Student: The target is a four-helix bundle copper-binding protein from Xanthomonadales: MLRFLNPSPDTASARAVEACLRCYSTCMSAGLLPYRGVSEAWLDDEVRQLLIVTAELCKVTAKYLRTGNSQAGALCAVCADLCSECADACDARGGLTECARDCRLCTSRSRDVARM

The starting design is a 93-residue minibinder: KKVEDPKEIEEALLWINVAKRLLKRLAKKLVKKFGIKNGDKLVEKYMKEFNKLLEKAYKKYLETGDGEPSDIFSDIAEKQLAKFFEEIEKKLQ

Where do they meet?

Tutor: Binder helices 1 and 3 lie across a helical face of the target. Its hydrophobic stretch includes Ile52, Val53, Leu57, Val60, Leu75, Val78 and Leu82, bordered by charged Glu46, Glu56, Lys63, Asp81 and Glu85. All structures and effects here come from computation, not from measurement. Each round mutates the parent, the best design so far.

Student: What happens with binder Leu81 to Glu and Glu89 to Ala? The leucine touches target Leu75, and the glutamate hydrogen-bonds to target Gln71.

Tutor: The pair is predicted to weaken binding greatly, leaving no reliable pose. A charge beside a hydrophobic patch is probably costly, though the two effects can't be separated.

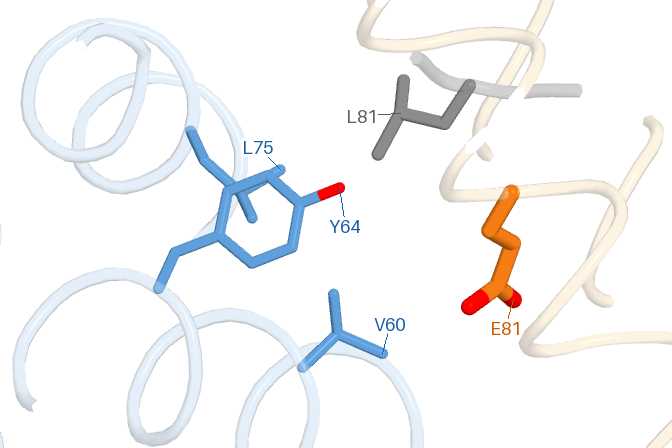
Leu81 to Glu, with the old side chain gray, the new one orange, and target Val60, Tyr64 and Leu75 blue. Each close-up shows one of several predicted models, with close polar atoms joined by dashes; the discussion ignores those that don't recur across predictions.

Student: Binder Phe85 rests against target Tyr64, Gln71 and Ala74. What about Phe85 to Arg?

Tutor: Predicted binding is far weaker, and the binder can't be placed with confidence. A flexible, charged side chain probably substitutes poorly for a flat, nonpolar ring.

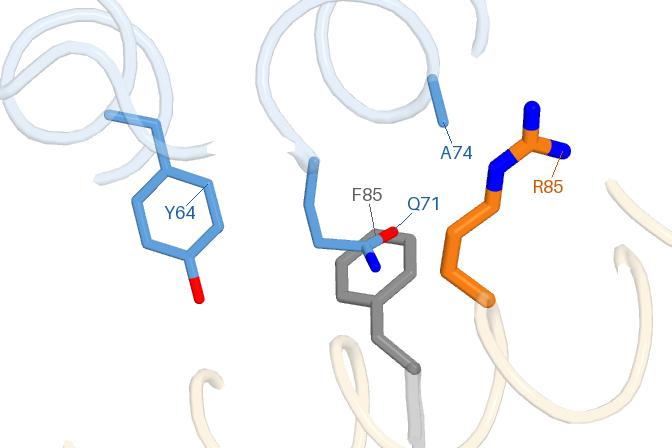
Phe85 to Arg, beside target Tyr64, Gln71 and Ala74.

Student: And Glu78 to His? This helix 3 glutamate touches target Val60 and forms a salt bridge with target Lys63.

Tutor: That is predicted to weaken binding sharply. Histidine keeps the Val60 contact and hydrogen-bonds to target Glu56, but the pose shifts. Losing the charge pair is a likely cause.

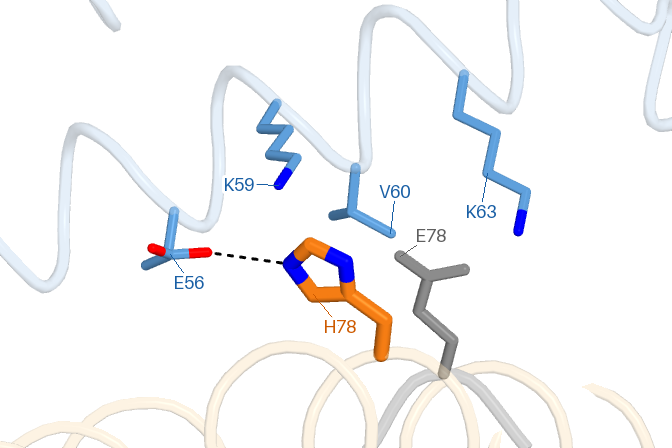
Glu78 to His, with target Glu56, Lys59, Val60 and Lys63.

Student: On helix 1, binder Arg25 lies against target Leu82 and pairs with target Glu85. What does Arg25 to Asn do?

Tutor: Predicted binding is essentially unchanged, so the parent stays. Asparagine only grazes Leu82 and loses the salt bridge, suggesting that arginine's contacts bring little net benefit.

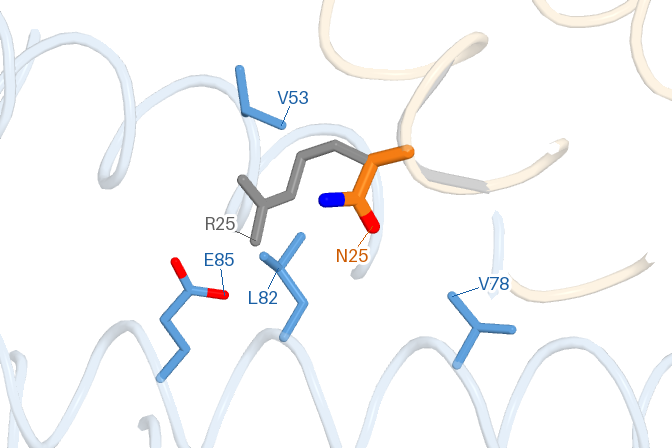
Arg25 to Asn, near target Val78, Leu82 and Glu85.

Student: How about Leu26 to Met with Glu89 to Ala? The leucine sits among target Leu57, Leu75 and Val78, while the glutamate bonds to target Gln71.

Tutor: Together they are predicted to weaken binding greatly. The pose moves, methionine meets target Val53 instead, and alanine only brushes target Gln71 and Ala74. Binder Leu14 and Trp15 also lose contacts. Unbranched methionine may fit the patch poorly, but either mutation could be responsible.

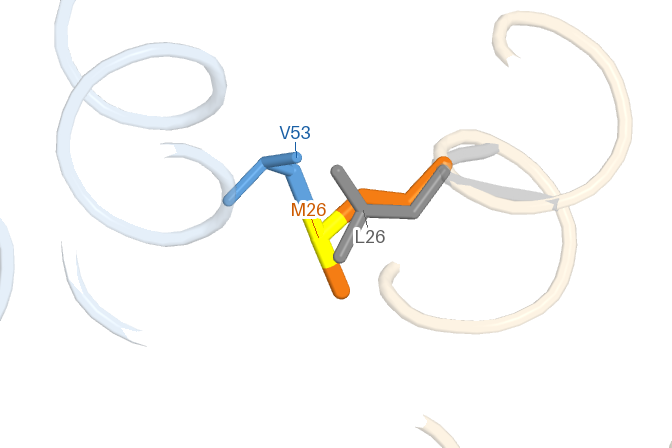
Leu26 to Met beside target Val53, with the old binder laid onto the new pose.

Student: And Leu26 to Trp alone, against those same three target residues?

Tutor: Much weaker binding is predicted, with no dependable pose. Tryptophan is hydrophobic too, but probably too bulky for this space.

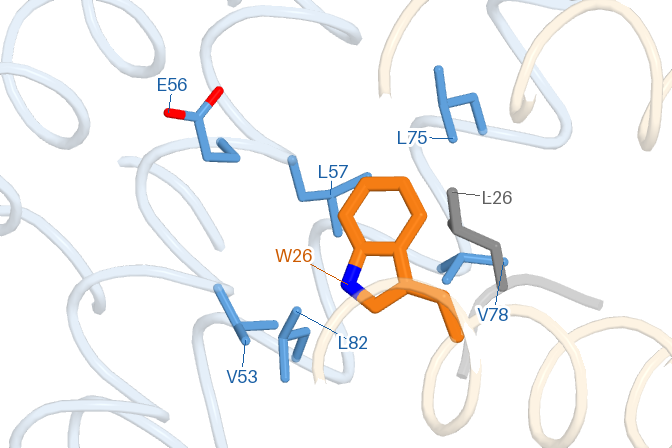
Leu26 to Trp, among target residues including Leu57, Leu75 and Val78.

Student: What if the ring beside target Tyr64, Gln71 and Ala74 becomes a small amide, Phe85 to Asn?

Tutor: Predicted binding weakens steeply. Of those partners, asparagine retains only Gln71, and binder Val18 loses target Val53. The amide seems unable to cover the same surface.

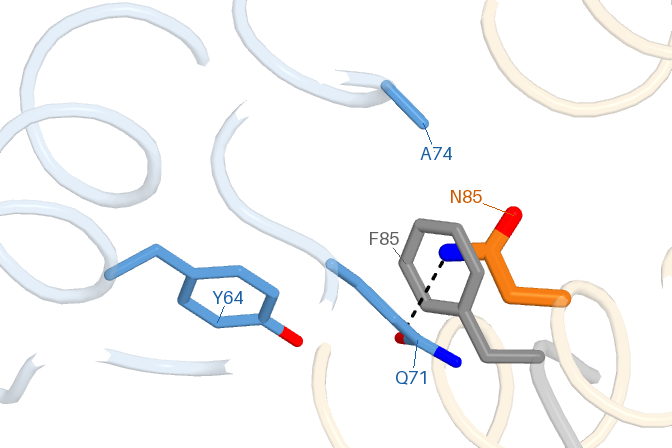
Phe85 to Asn, facing target Tyr64, Gln71 and Ala74.

Student: And a longer amide in that spot, Phe85 to Gln?

Tutor: It too is predicted to weaken binding greatly, and no trustworthy pose emerges. Extra length apparently can't replace nonpolar packing.

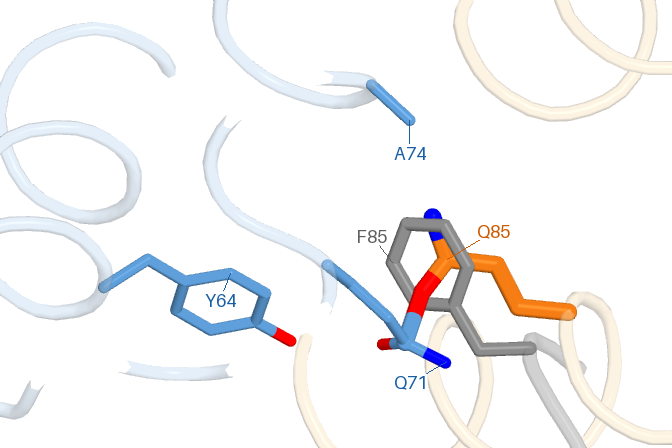
Phe85 to Gln, with target Tyr64, Gln71 and Ala74.

Student: What about Ser74 to Tyr with Glu78 to Trp? The serine hydrogen-bonds to target Glu56, and the glutamate meets target Val60 and Lys63.

Tutor: The prediction is far weaker binding. Tyrosine lies against Glu56 and tryptophan against target Val60 and Leu75, but the salt bridge goes, the pose shifts, and binder Leu14, Trp15 and Val18 lose contacts. Two large rings may push helix 1 out of position.

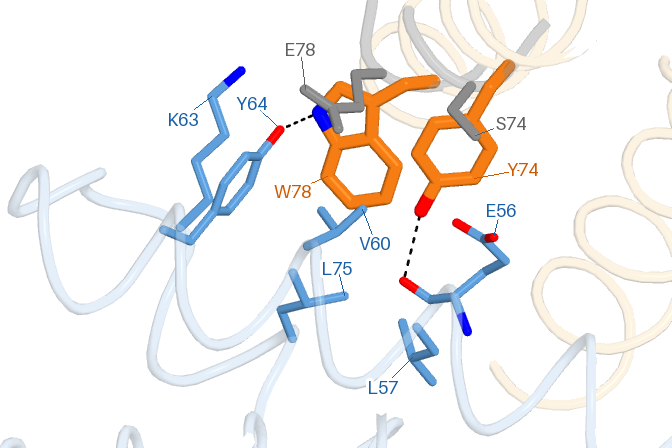
Ser74 to Tyr and Glu78 to Trp, near target Glu56, Val60, Lys63 and Leu75.

Student: What about Trp15 to Arg with Arg25 to Val? The tryptophan touches target Met28, Ile52 and Glu56, and the arginine meets target Leu82 and Glu85.

Tutor: This pair is predicted to strengthen binding greatly, and both mutations enter the parent. Binder Arg15 forms a salt bridge with Glu56, Val25 scarcely reaches Leu82, and Ser74 loses its hydrogen bond. Giving the target's acid a positive partner plausibly explains the gain, though neither mutation is tested alone.

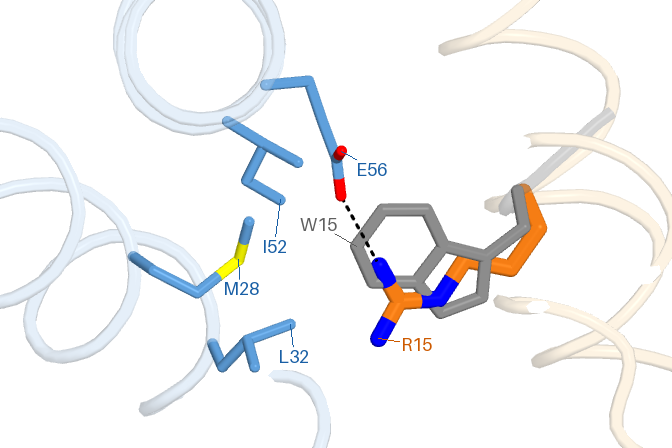
Trp15 to Arg, with target Met28, Leu32, Ile52 and Glu56.

Student: How do Glu11 to Ile and Glu78 to Tyr fare? Binder Glu11 grazes target Tyr35, and Glu78 pairs with target Lys63.

Tutor: They are predicted to weaken binding. Isoleucine finds no lasting partner. Tyrosine contacts target Lys63 and Tyr64, with a backbone hydrogen bond to Tyr64 and a hydrogen bond to target Thr67. Binder Ser74, Asp75 and Ala82 gain contacts too, Asp75 taking over the salt bridge, so the contacts don't readily explain the loss.

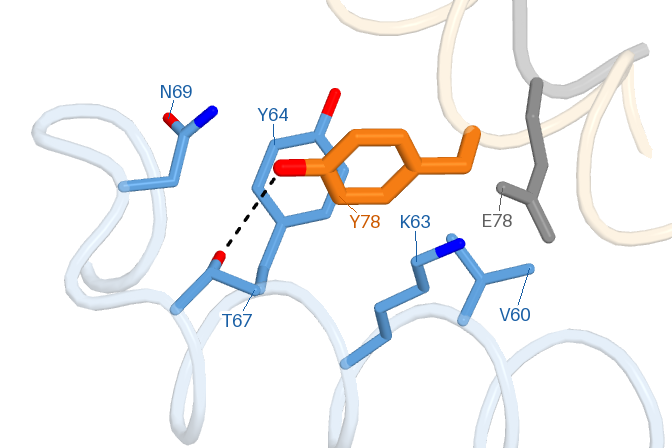
Glu78 to Tyr, beside target Lys63, Tyr64 and Thr67.

Student: Binder Lys7 has no persistent target contact. What does Lys7 to Met do?

Tutor: It leaves predicted binding about level and isn't kept. Methionine finds no partner either, probably because the position lies outside the interface.

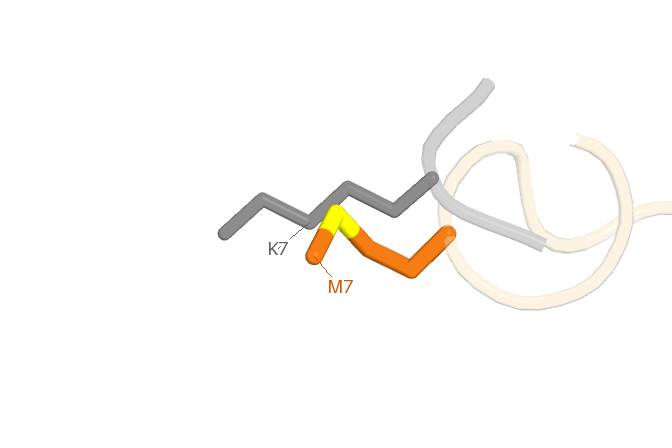
Lys7 to Met, with no target residue close enough to draw.

Student: And Leu30 to Phe, where the leucine touches target Val78?

Tutor: Binding is predicted to weaken severely. The ring reaches target Ala74, Leu75 and Val78, but binder Phe34 and Phe85 both lose Ala74. It may gain its contacts by crowding out its neighbors.

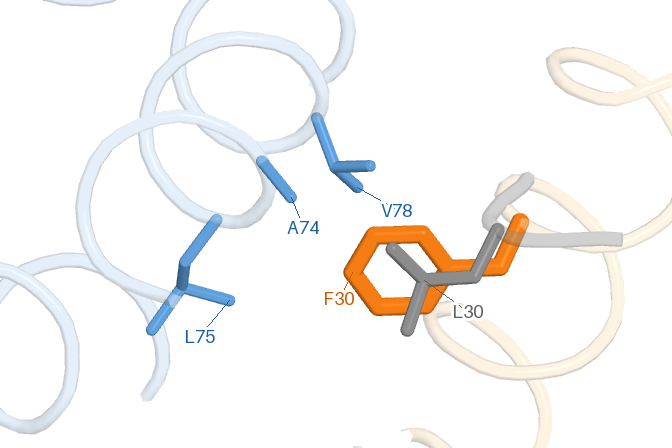
Leu30 to Phe, against target Ala74, Leu75 and Val78.

Student: In this parent, what does Phe85 to Ser do at the contact with target Tyr64, Gln71 and Ala74?

Tutor: It is predicted to weaken binding greatly. Serine just skims Gln71, binder Phe34 loses Ala74, and binder Arg21 loses its salt bridge to target Glu46. The ring probably helps seat the wider interface.

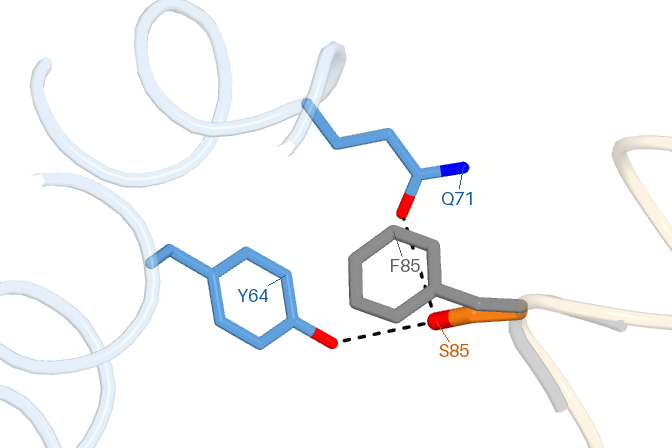
Phe85 to Ser near target Tyr64 and Gln71, with the old binder laid onto the new pose.

Student: Binder Ser74 now only brushes target Glu56. What about Ser74 to Met?

Tutor: Stronger binding is predicted, and Met74 joins the parent. It rests against Glu56, perhaps filling space that serine leaves empty. Its flexibility may suit the spot better than tyrosine's ring, though that variant also carries another mutation.

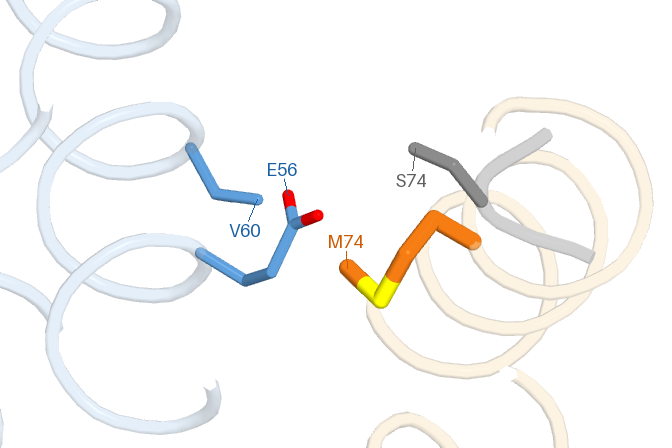
Ser74 to Met, with target Glu56 and Val60.

Student: Binder Val25 now has no stable partner. What about Val25 to Tyr?

Tutor: That is predicted to strengthen binding and is carried forward. Tyrosine lies across target Val78, Leu82 and Glu85, hydrogen-bonding to Glu85 and the Leu82 backbone. Binder Lys29 also gains a salt bridge with target Asp81. A ring with a polar tip seems to suit this mixed surface better than arginine, asparagine or valine.

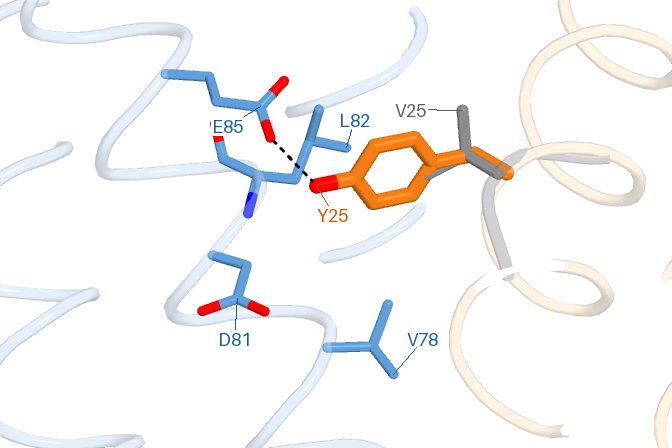
Val25 to Tyr, beside target Val78, Asp81, Leu82 and Glu85.

Student: And Glu11 to Ile with Leu26 to Ile? The glutamate grazes target Tyr35, and the leucine contacts target Leu57, Leu75 and Val78.

Tutor: Predicted binding hardly moves, so the parent stands. Binder Ile11 makes no steady contact, Ile26 keeps all three partners, and Glu78 adds packing against target Lys63. The patch apparently accepts another branched side chain of equal size.

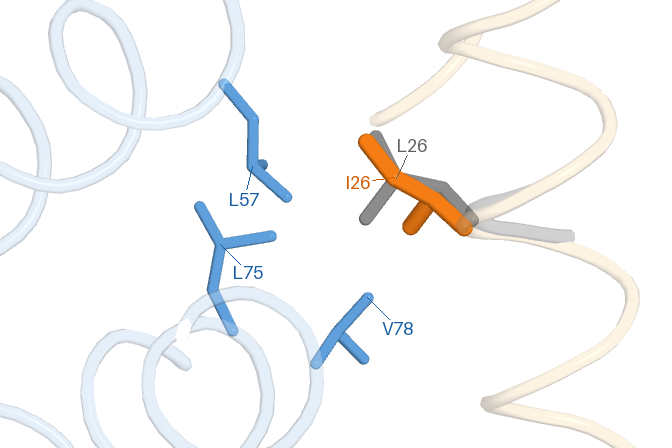
Leu26 to Ile, among target Leu57, Leu75 and Val78.

Student: Binder Leu22 sits against target Val53, Glu56 and Leu57. What does Leu22 to His do?

Tutor: It is predicted to weaken binding drastically, leaving the pose uncertain. Burying a polar ring on this largely hydrophobic surface is the likely problem.

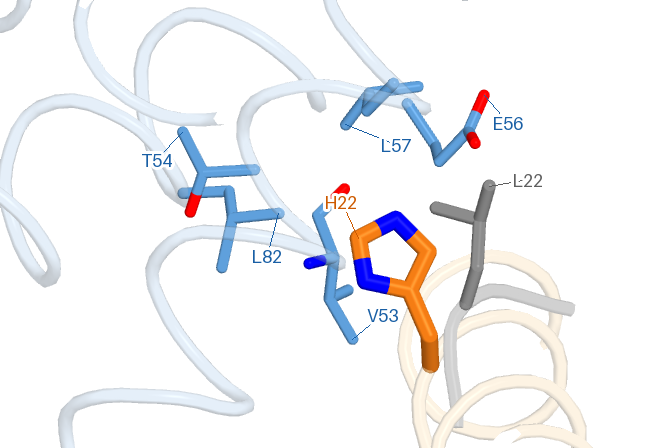
Leu22 to His near target Val53, Glu56 and Leu57, with the variant laid onto the earlier design's pose.

Student: How about Arg21 to Lys with Lys33 to Tyr? The arginine pairs with target Glu46 and hydrogen-bonds to target Gln49, while binder Lys33 touches target Ala74.

Tutor: No appreciable change in binding is predicted, and neither is kept. Binder Lys21 retains Gln49 but loses the salt bridge, while Tyr33 touches target Ala74 and Ala77. The effects could be small or could cancel.

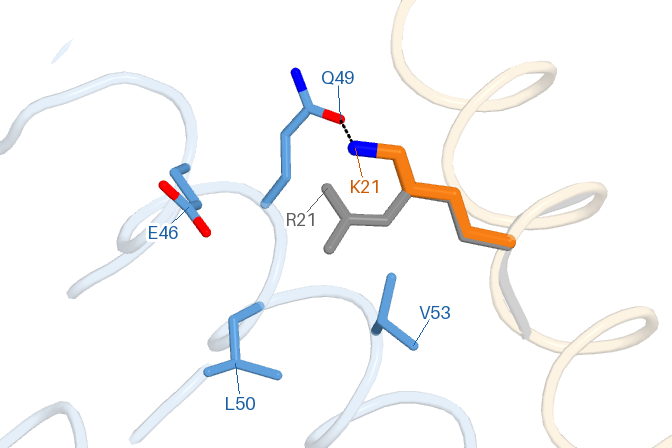
Arg21 to Lys, near target Glu46 and Gln49.

Student: Which design ranks highest overall?

Tutor: The one carrying Trp15 to Arg, Arg25 to Tyr and Ser74 to Met relative to the start: KKVEDPKEIEEALLRINVAKRLLKYLAKKLVKKFGIKNGDKLVEKYMKEFNKLLEKAYKKYLETGDGEPSDIFMDIAEKQLAKFFEEIEKKLQ

It is predicted to bind far more strongly than the starting design, with a confidently modelled interface.

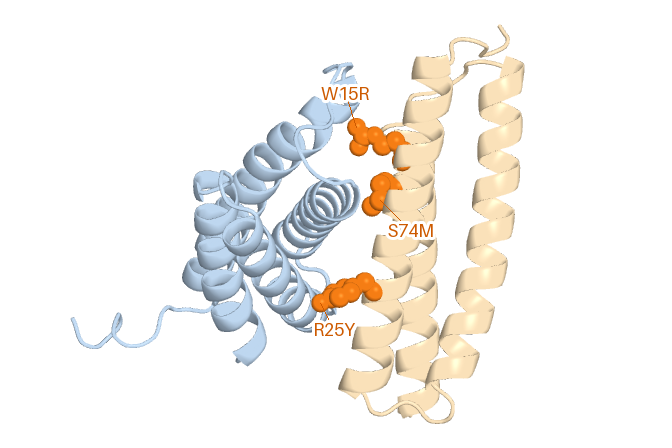
The final complex, with the target pale blue, the binder pale orange, and side chains that differ from the start as orange spheres.

Student: So what does this target want from a binder?

Tutor: The predictions favor a closely fitting hydrophobic center: binder Leu22 against target Val53 and Leu57, leucine or isoleucine at position 26, Leu30 against target Val78, and Phe85 beside target Tyr64, Gln71 and Ala74.

Around it, they favor binder Arg15 and Met74 at target Glu56, Glu78 opposite target Lys63, and Tyr25 across target Leu82 and Glu85, although the evidence for Arg15 comes from a paired mutation. Binder positions 7, 11, 21 and 33 appear more forgiving.

They argue against polar replacements at binder positions 22 and 85, large rings at 26 and 30, trading Glu78 for a ring, and possibly a negative charge at 81. Extra contacts tend not to improve predicted binding when they displace packing elsewhere.